# Minibinder variants against a DUF4065 protein

The target was a DUF4065 domain-containing protein from Bacillota.

Target sequence: MVYDVLDISEYVLNYCETKGKPISNLKLQKILFYIQCEYIRQNKGLLFDNQMECWTYGICIPDSYLHYASWSSTDIFGVKLMEGISFDNETKRIINRVVDQYIDWKVWYLVELNQKEKIWKNNFIQGYDYTDIGYYKINHKELIEYVLGGSYESKM

Starting binder: MSGLSAEELRARIVKYKKEIKKVAKRLLKLIDRYLRVHAAREAAAAGAGTGGPDYIDEEEFNRLQARFRYELHLSDTLLHKLDLAQEALAALQ

This is the structural model for those sequences.
Amino acid sequence: MVYDVLDISEYVLNYCETKGKPISNLKLQKILFYIQCEYIRQNKGLLFDNQMECWTYGICIPDSYLHYASWSSTDIFGVKLMEGISFDNETKRIINRVVDQYIDWKVWYLVELNQKEKIWKNNFIQGYDYTDIGYYKINHKELIEYVLGGSYESKM
Amino acid sequence: MSGLSAEELRARIVKYKKEIKKVAKRLLKLIDRYLRVHAAREAAAAGAGTGGPDYIDEEEFNRLQARFRYELHLSDTLLHKLDLAQEALAALQ
Repeated sequence: MVYDVLDISEYVLNYCETKGKPISNLKLQKILFYIQCEYIRQNKGLLFDNQMECWTYGICIPDSYLHYASWSSTDIFGVKLMEGISFDNETKRIINRVVDQYIDWKVWYLVELNQKEKIWKNNFIQGYDYTDIGYYKINHKELIEYVLGGSYESKM
Repeated sequence: MSGLSAEELRARIVKYKKEIKKVAKRLLKLIDRYLRVHAAREAAAAGAGTGGPDYIDEEEFNRLQARFRYELHLSDTLLHKLDLAQEALAALQ
């Protein structure tokens, strides 16, 4: 099943807060990227189909990043899961494992890790982040091939 | 942050925290405007016309999005600088 990234974002933010470790918008973006990669690796398909882009501080999902923009650089609190939204057990397991791996990391280590991904390195163009043109958009086939084609190394 | 005294680092930490609060206030105003503009552009695409107070053309919308990207980048940069200053200060203790 393909979800909207905002549903995944709400789950992640709520999960982090219930563990007493709320996260920032930037950290959410890094975690969402690795959730997607790990889901593709295990299931051969996308968890969410929202656009990913190569921004200055790594790969971001604009629909999620702009949604939480009012938090600026502060940790996000008070996000409630919507009633009627549920993930199957496999999906929850993948999300929780990725979150648990990174929840204690400083966001800047995740940024560095993300900037080592060849799908970012090969496509990021310095200066695009401040222009009307916008950032490089990673298409779904390209992302799936990156994960399944051996260029992505699982960090789990 | 290399070579700064504890006094200089504490001053920078105060400055960065103040700047972060200012960016957060600007982001609140930008998101409010973005939501209204986005809704007006969606309505226009669905045939409701372009005469409302919140409608802006594509060029202006691109500039609004670029301002969002800039403020988000600035916020993240300030967080990084604050973190480095706090680490440097802790290392002097």

All structures and outcomes here were computed, with each effect judged at the predicted interface rather than measured.

## The central face of helix 2

The first candidate was R69L/H73L. Binder Arg69 had rested against target Trp55 and Tyr135 and hydrogen-bonded to the Thr131 backbone, while binder His73 met target Thr56 and Tyr57 and hydrogen-bonded to Tyr130. Computed binding went down. No reliable pose emerged; leucine cannot make either hydrogen bond, but the two mutations' effects were not separable.

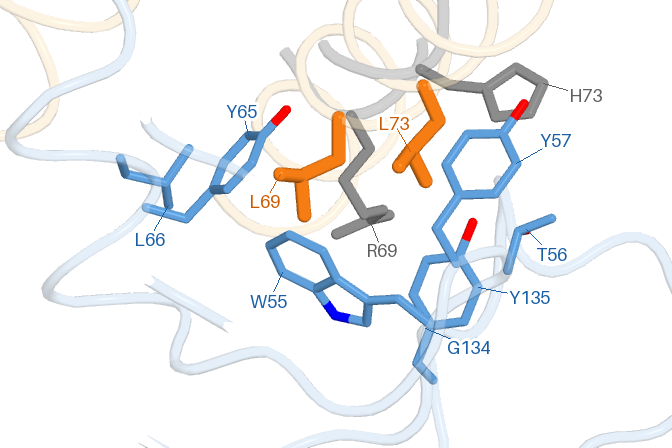
R69L/H73L, with old side chains gray, new ones orange, and target residues including Trp55, Tyr57 and Tyr135 blue. Only one of the repeated predictions is pictured each time, with dashes for its possible hydrogen bonds; the text follows the consensus of the predictions, so the two can differ.

L72W/H80M changed the binder's Leu72, which touched target Tyr65 and Ala69, and its His80, which touched target Trp108. The pair lowered computed binding. The binder could not be placed with confidence, so crowding by tryptophan remained only a guess.

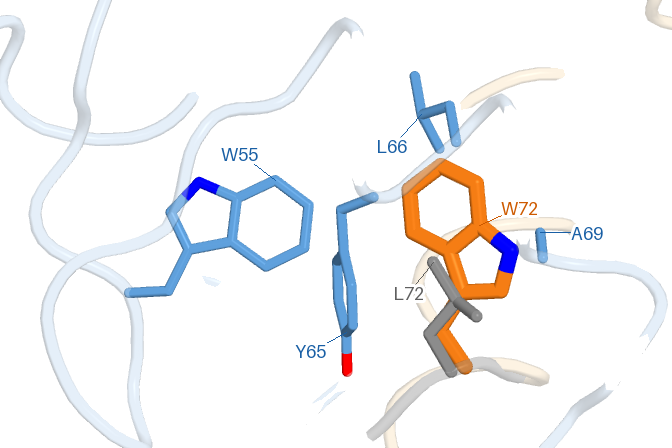
L72W overlaid on the earlier pose, near target Trp55, Tyr65, Leu66 and Ala69.

D76S replaced an aspartate that lay against target Leu26 and Tyr57 and hydrogen-bonded to Tyr65. Computed binding fell, leaving the starting design as the running best. The pose was uncertain, though serine may have been too short to reach those partners.

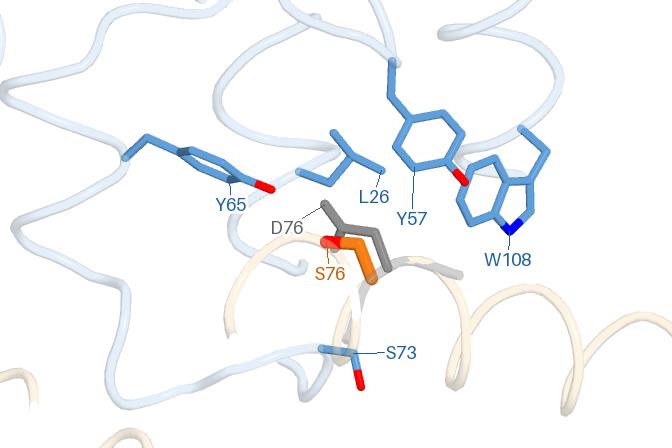
D76S overlaid on the earlier pose, near target Leu26, Tyr57 and Tyr65.

## Around target Trp108 and Ser73

Farther along helix 2, D83F replaced an aspartate that formed a salt bridge with target Lys106. Computed binding went up, making this the running best. The phenylalanine settled against target Trp108 and Tyr109, suggesting that covering these rings was worth more than the charge pair.

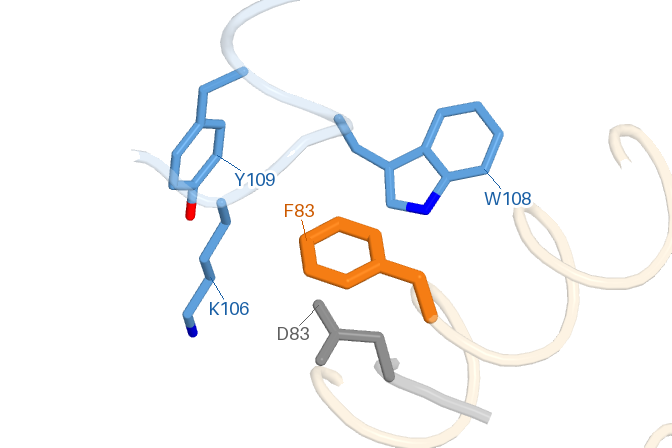
D83F beside target Lys106, Trp108 and Tyr109.

L79E put a charge in place of a leucine that touched target Ser73. It raised computed binding and was kept. Glutamate preserved the contact and added a hydrogen bond to that serine, probably a better match for a polar neighbor.

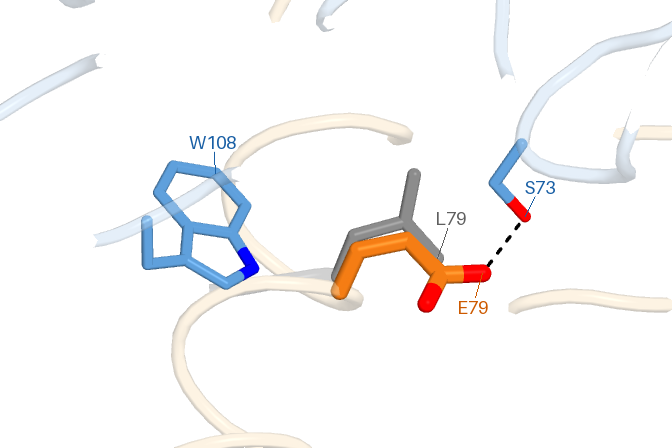
L79E beside target Ser73 and Trp108.

In helix 1, I20Q changed an isoleucine that only grazed target Ser73. Computed binding rose sharply, and the mutation was carried forward. Glutamine made equally little contact, so its own interactions did not explain the gain. The effect may have been indirect: binder His73 regained target Tyr57 and its hydrogen bond to Tyr130, and binder Asp76 regained target Leu26.

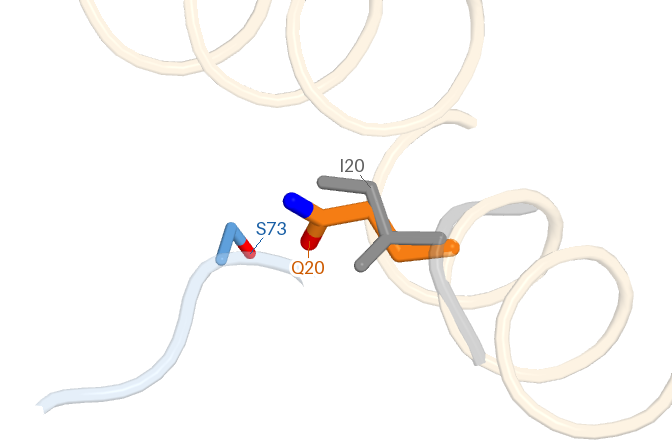
I20Q near target Ser73.

E79L/H80R altered binder Glu79, which hydrogen-bonded to target Ser73 and touched Trp108, and binder His80, which lay against target Tyr57 and Trp108. A large drop in computed binding followed. Arginine kept the histidine's partners, but leucine only touched the serine, and the binder shifted, breaking a salt bridge from its Arg69 to target Glu53. This candidate alone could not apportion the loss.

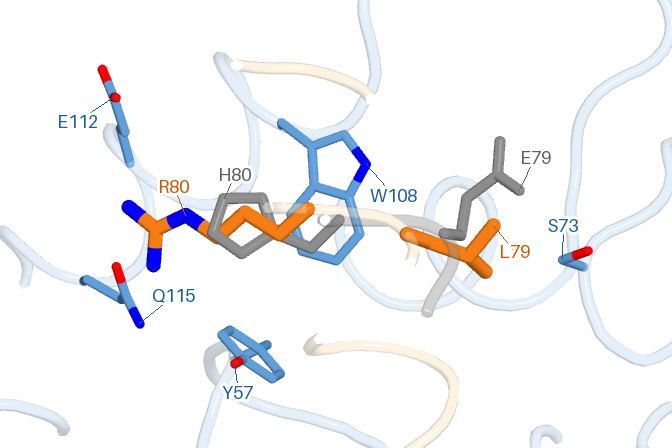
E79L/H80R among target Tyr57, Ser73 and Trp108.

## Helix 2 from target Tyr65 to Lys106

L72F placed a ring where leucine met target Tyr65 and Ala69. Computed binding declined. Phenylalanine additionally reached target Trp55 and Leu66, but binder His73 and His80 both lost target Tyr57. The rigid ring may have made room for itself at its neighbors' expense.

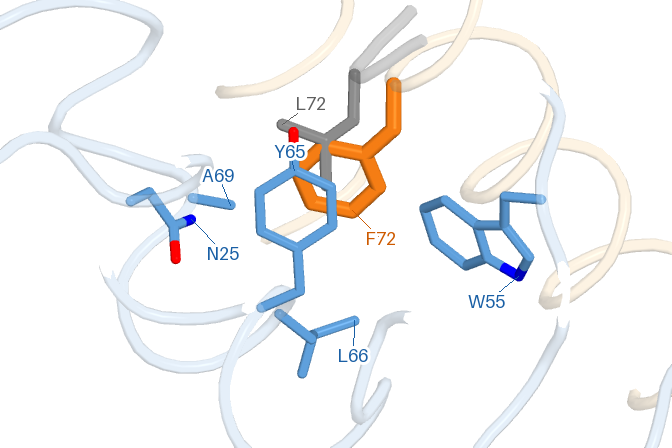
L72F among target Trp55, Tyr65, Leu66 and Ala69.

T77I replaced a threonine that both touched and hydrogen-bonded to target Tyr57. This sent computed binding far down. Isoleucine, similarly branched but lacking the hydroxyl, scarcely met the tyrosine, so the threonine's hydrogen bond probably helped seat the helix.

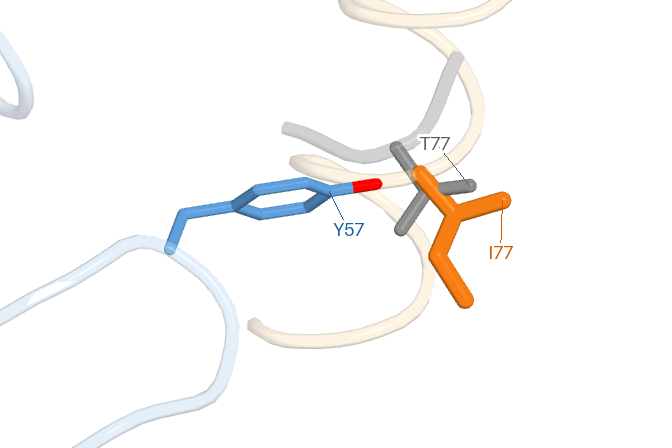
T77I beside target Tyr57.

E79L on its own removed the glutamate that contacted target Ser73 and Trp108. Computed binding dropped steeply. Leucine still touched the serine but lost the hydrogen bond and the tryptophan contact. This supported a polar preference here, and suggested that the same mutation could have accounted for the earlier paired loss.

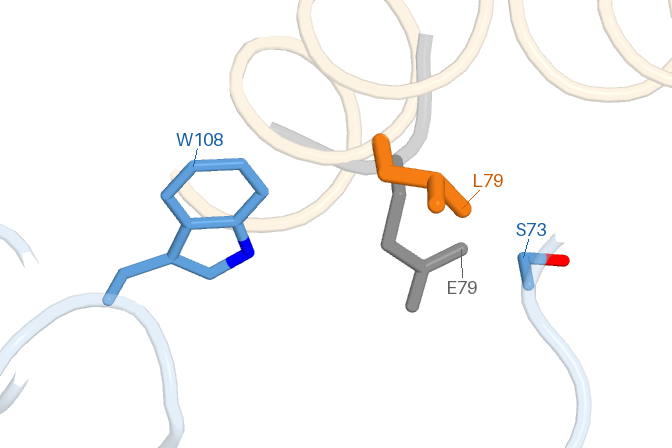
E79L beside target Ser73 and Trp108.

L72M exchanged the leucine against target Tyr65 and Ala69 for an unbranched side chain. Computed binding held about level, and leucine stayed. Methionine kept both contacts and added target Trp55; its flexibility may have let it fit where a ring was less welcome.

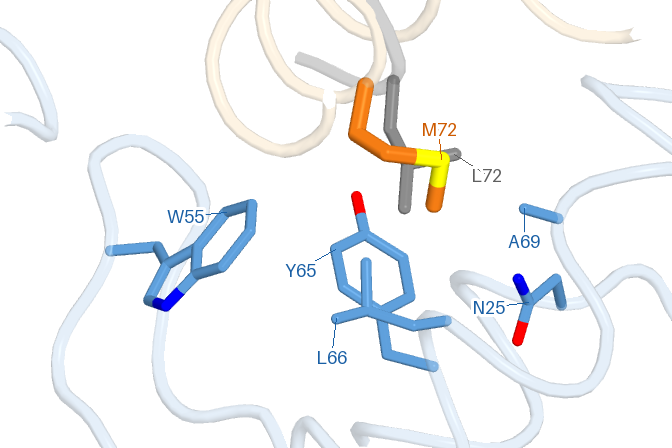
L72M among target Trp55, Tyr65 and Ala69.

S75F/E87R changed binder Ser75, then just brushing target Ser72 and Ser73, and binder Glu87, salt-bridged to target Lys106. Computed binding fell far below that of the running best. No dependable pose was found. Either bulk beside the serines or repulsion between arginine and lysine could have contributed.

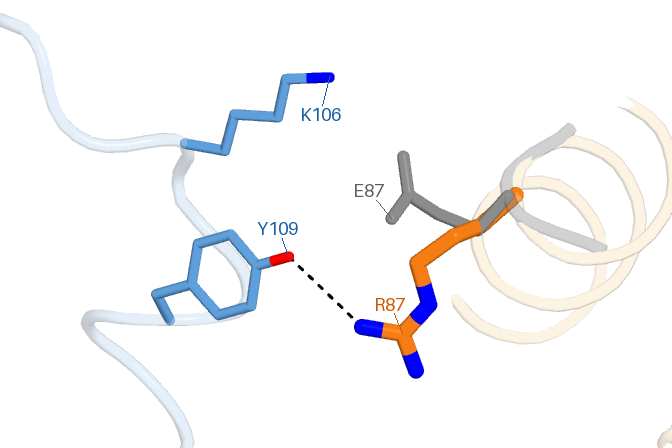
E87R near target Lys106 and Tyr109.

## Both helices along the target's helical surface

I31G/F68W changed one residue in each helix. Binder Ile31 had touched target Ala69 and Ser70, and binder Phe68 had touched target Leu66 and Ala69. Computed binding increased, and both mutations joined the running best. Tryptophan covered all three target residues and hydrogen-bonded to the Leu66 backbone, while glycine made little contact. Binder Tyr34 and Gln65 also reached target Leu66, and binder Leu35 reached target His67. Glycine may have cleared space for the larger ring, but neither mutation was tested alone.

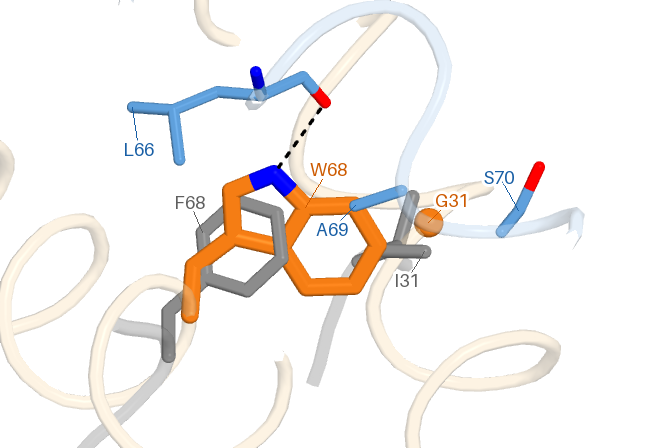
I31G/F68W beside target Leu66, Ala69 and Ser70.

D76G removed the side chain that met target Leu26 and Tyr57 and hydrogen-bonded to Tyr65. Computed binding went down a long way. Glycine only skimmed target Tyr57 and Trp108. Taken with the serine result, this suggested a need for aspartate's reach and carboxylate; glycine may also have loosened the helix.

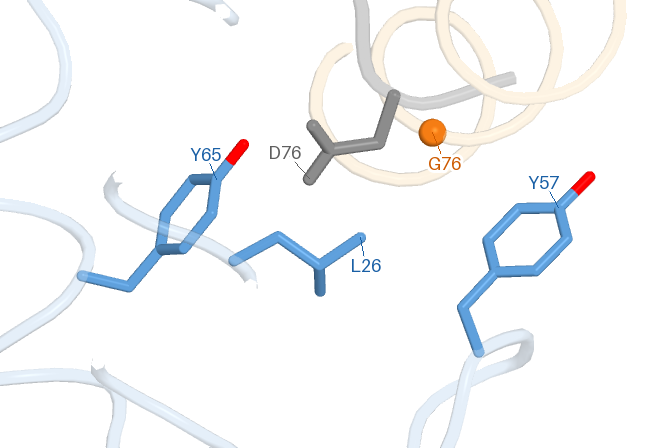
D76G among target Leu26, Tyr57 and Tyr65.

L28K replaced a helix 1 leucine that by then hardly touched target Ser70. Computed binding was essentially unchanged, and the mutation was not kept. Lysine was just as marginal, consistent with a tolerant edge position, although binder Trp68 lost its hydrogen bond and some packing.

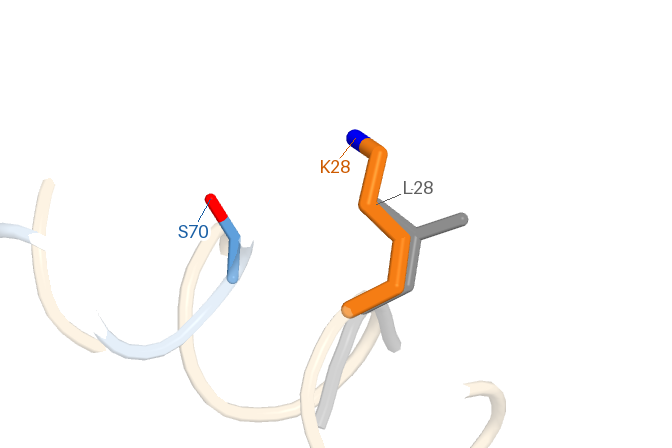
L28K near target Ser70.

F83V shortened the side chain lying against target Trp108. The fall in computed binding was large. Valine hardly reached the tryptophan, and the binder moved, giving up contacts with target Leu66 and His67. A broad ring seemed to anchor this end of helix 2 in a way that a small hydrophobic group could not.

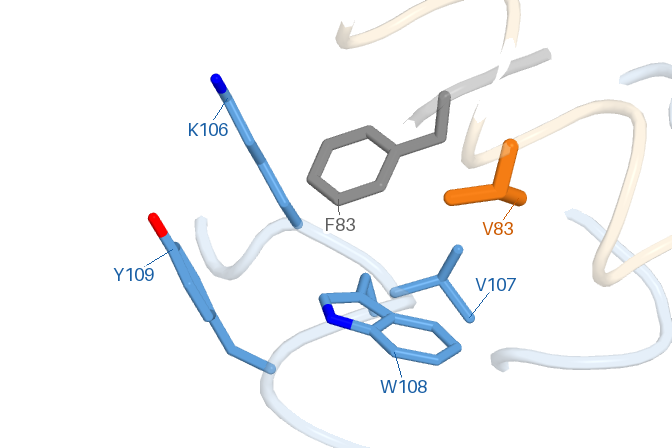
F83V beside target Lys106, Trp108 and Tyr109.

W68I replaced the tryptophan that covered target Leu66, Ala69 and Ser70 and hydrogen-bonded to the Leu66 backbone. Computed binding went up, giving a new running best. Isoleucine itself made only faint contact. However, binder Leu27 reached target Ala69, binder Tyr34 reached target His67, and binder Ser75 gained a backbone hydrogen bond to target Ser73 as binder Glu79 lost its bond there. Less bulk may have let the helices settle differently against the target.

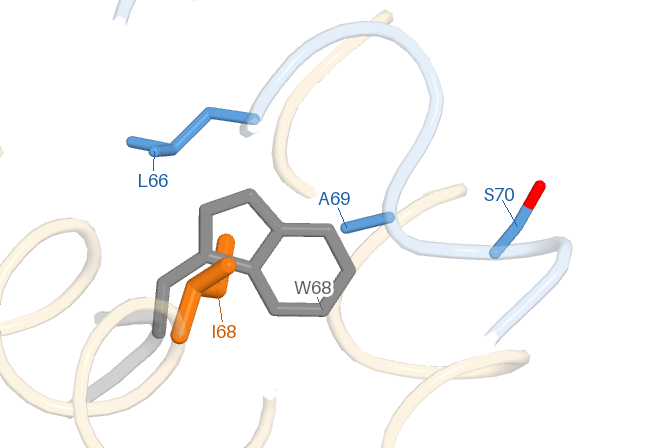
W68I beside target Leu66, Ala69 and Ser70.

A66S added a hydroxyl to a helix 2 alanine touching Thr131 in a neighboring target loop. Computed binding stayed about the same, so alanine remained. Serine kept that contact without forming a hydrogen bond, so its hydroxyl apparently added little.

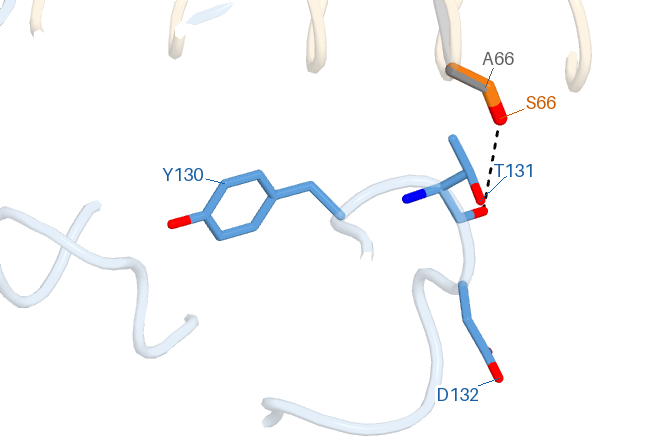
A66S near target Tyr130, Thr131 and Asp132.

## The whole interface

The best design overall carried I20Q/I31G/F68I/L79E/D83F relative to the start. Its computed binding was far higher, and its interface was predicted with confidence.

Final binder: MSGLSAEELRARIVKYKKEQKKVAKRLLKLGDRYLRVHAAREAAAAGAGTGGPDYIDEEEFNRLQARIRYELHLSDTLEHKLFLAQEALAALQ

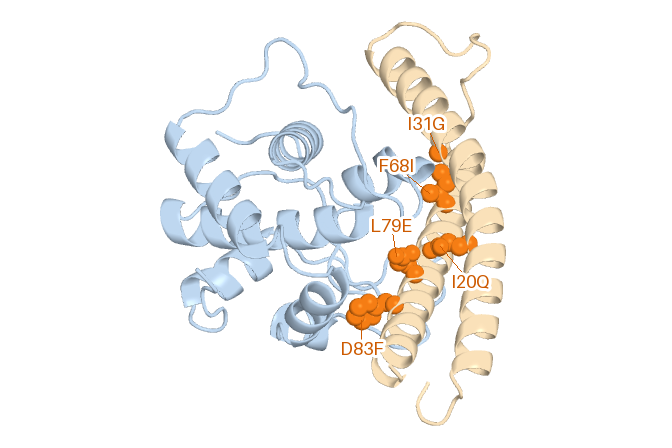
The final complex, with the target pale blue, the binder pale orange and side chains that differ from the start as orange spheres.

The predictions favored a polar middle on binder helix 2: Asp76 bonded to target Tyr65, Thr77 bonded to target Tyr57, and Glu79 beside target Ser73 and Trp108. On either side, they favored an aromatic ring at binder position 83, against target Trp108 and Tyr109, and leucine or methionine at position 72. Binder Arg69 and His73 also stayed at the interface, though they were only tested together. Away from this core, the preferred binder residues were glutamine at 20, for unclear reasons, and isoleucine over tryptophan at 68 with glycine at 31.

The changes to avoid, according to the predictions, were shrinking binder positions 76 or 83, replacing the polar groups at 77 or 79 with hydrocarbon, and putting an aromatic ring at 72.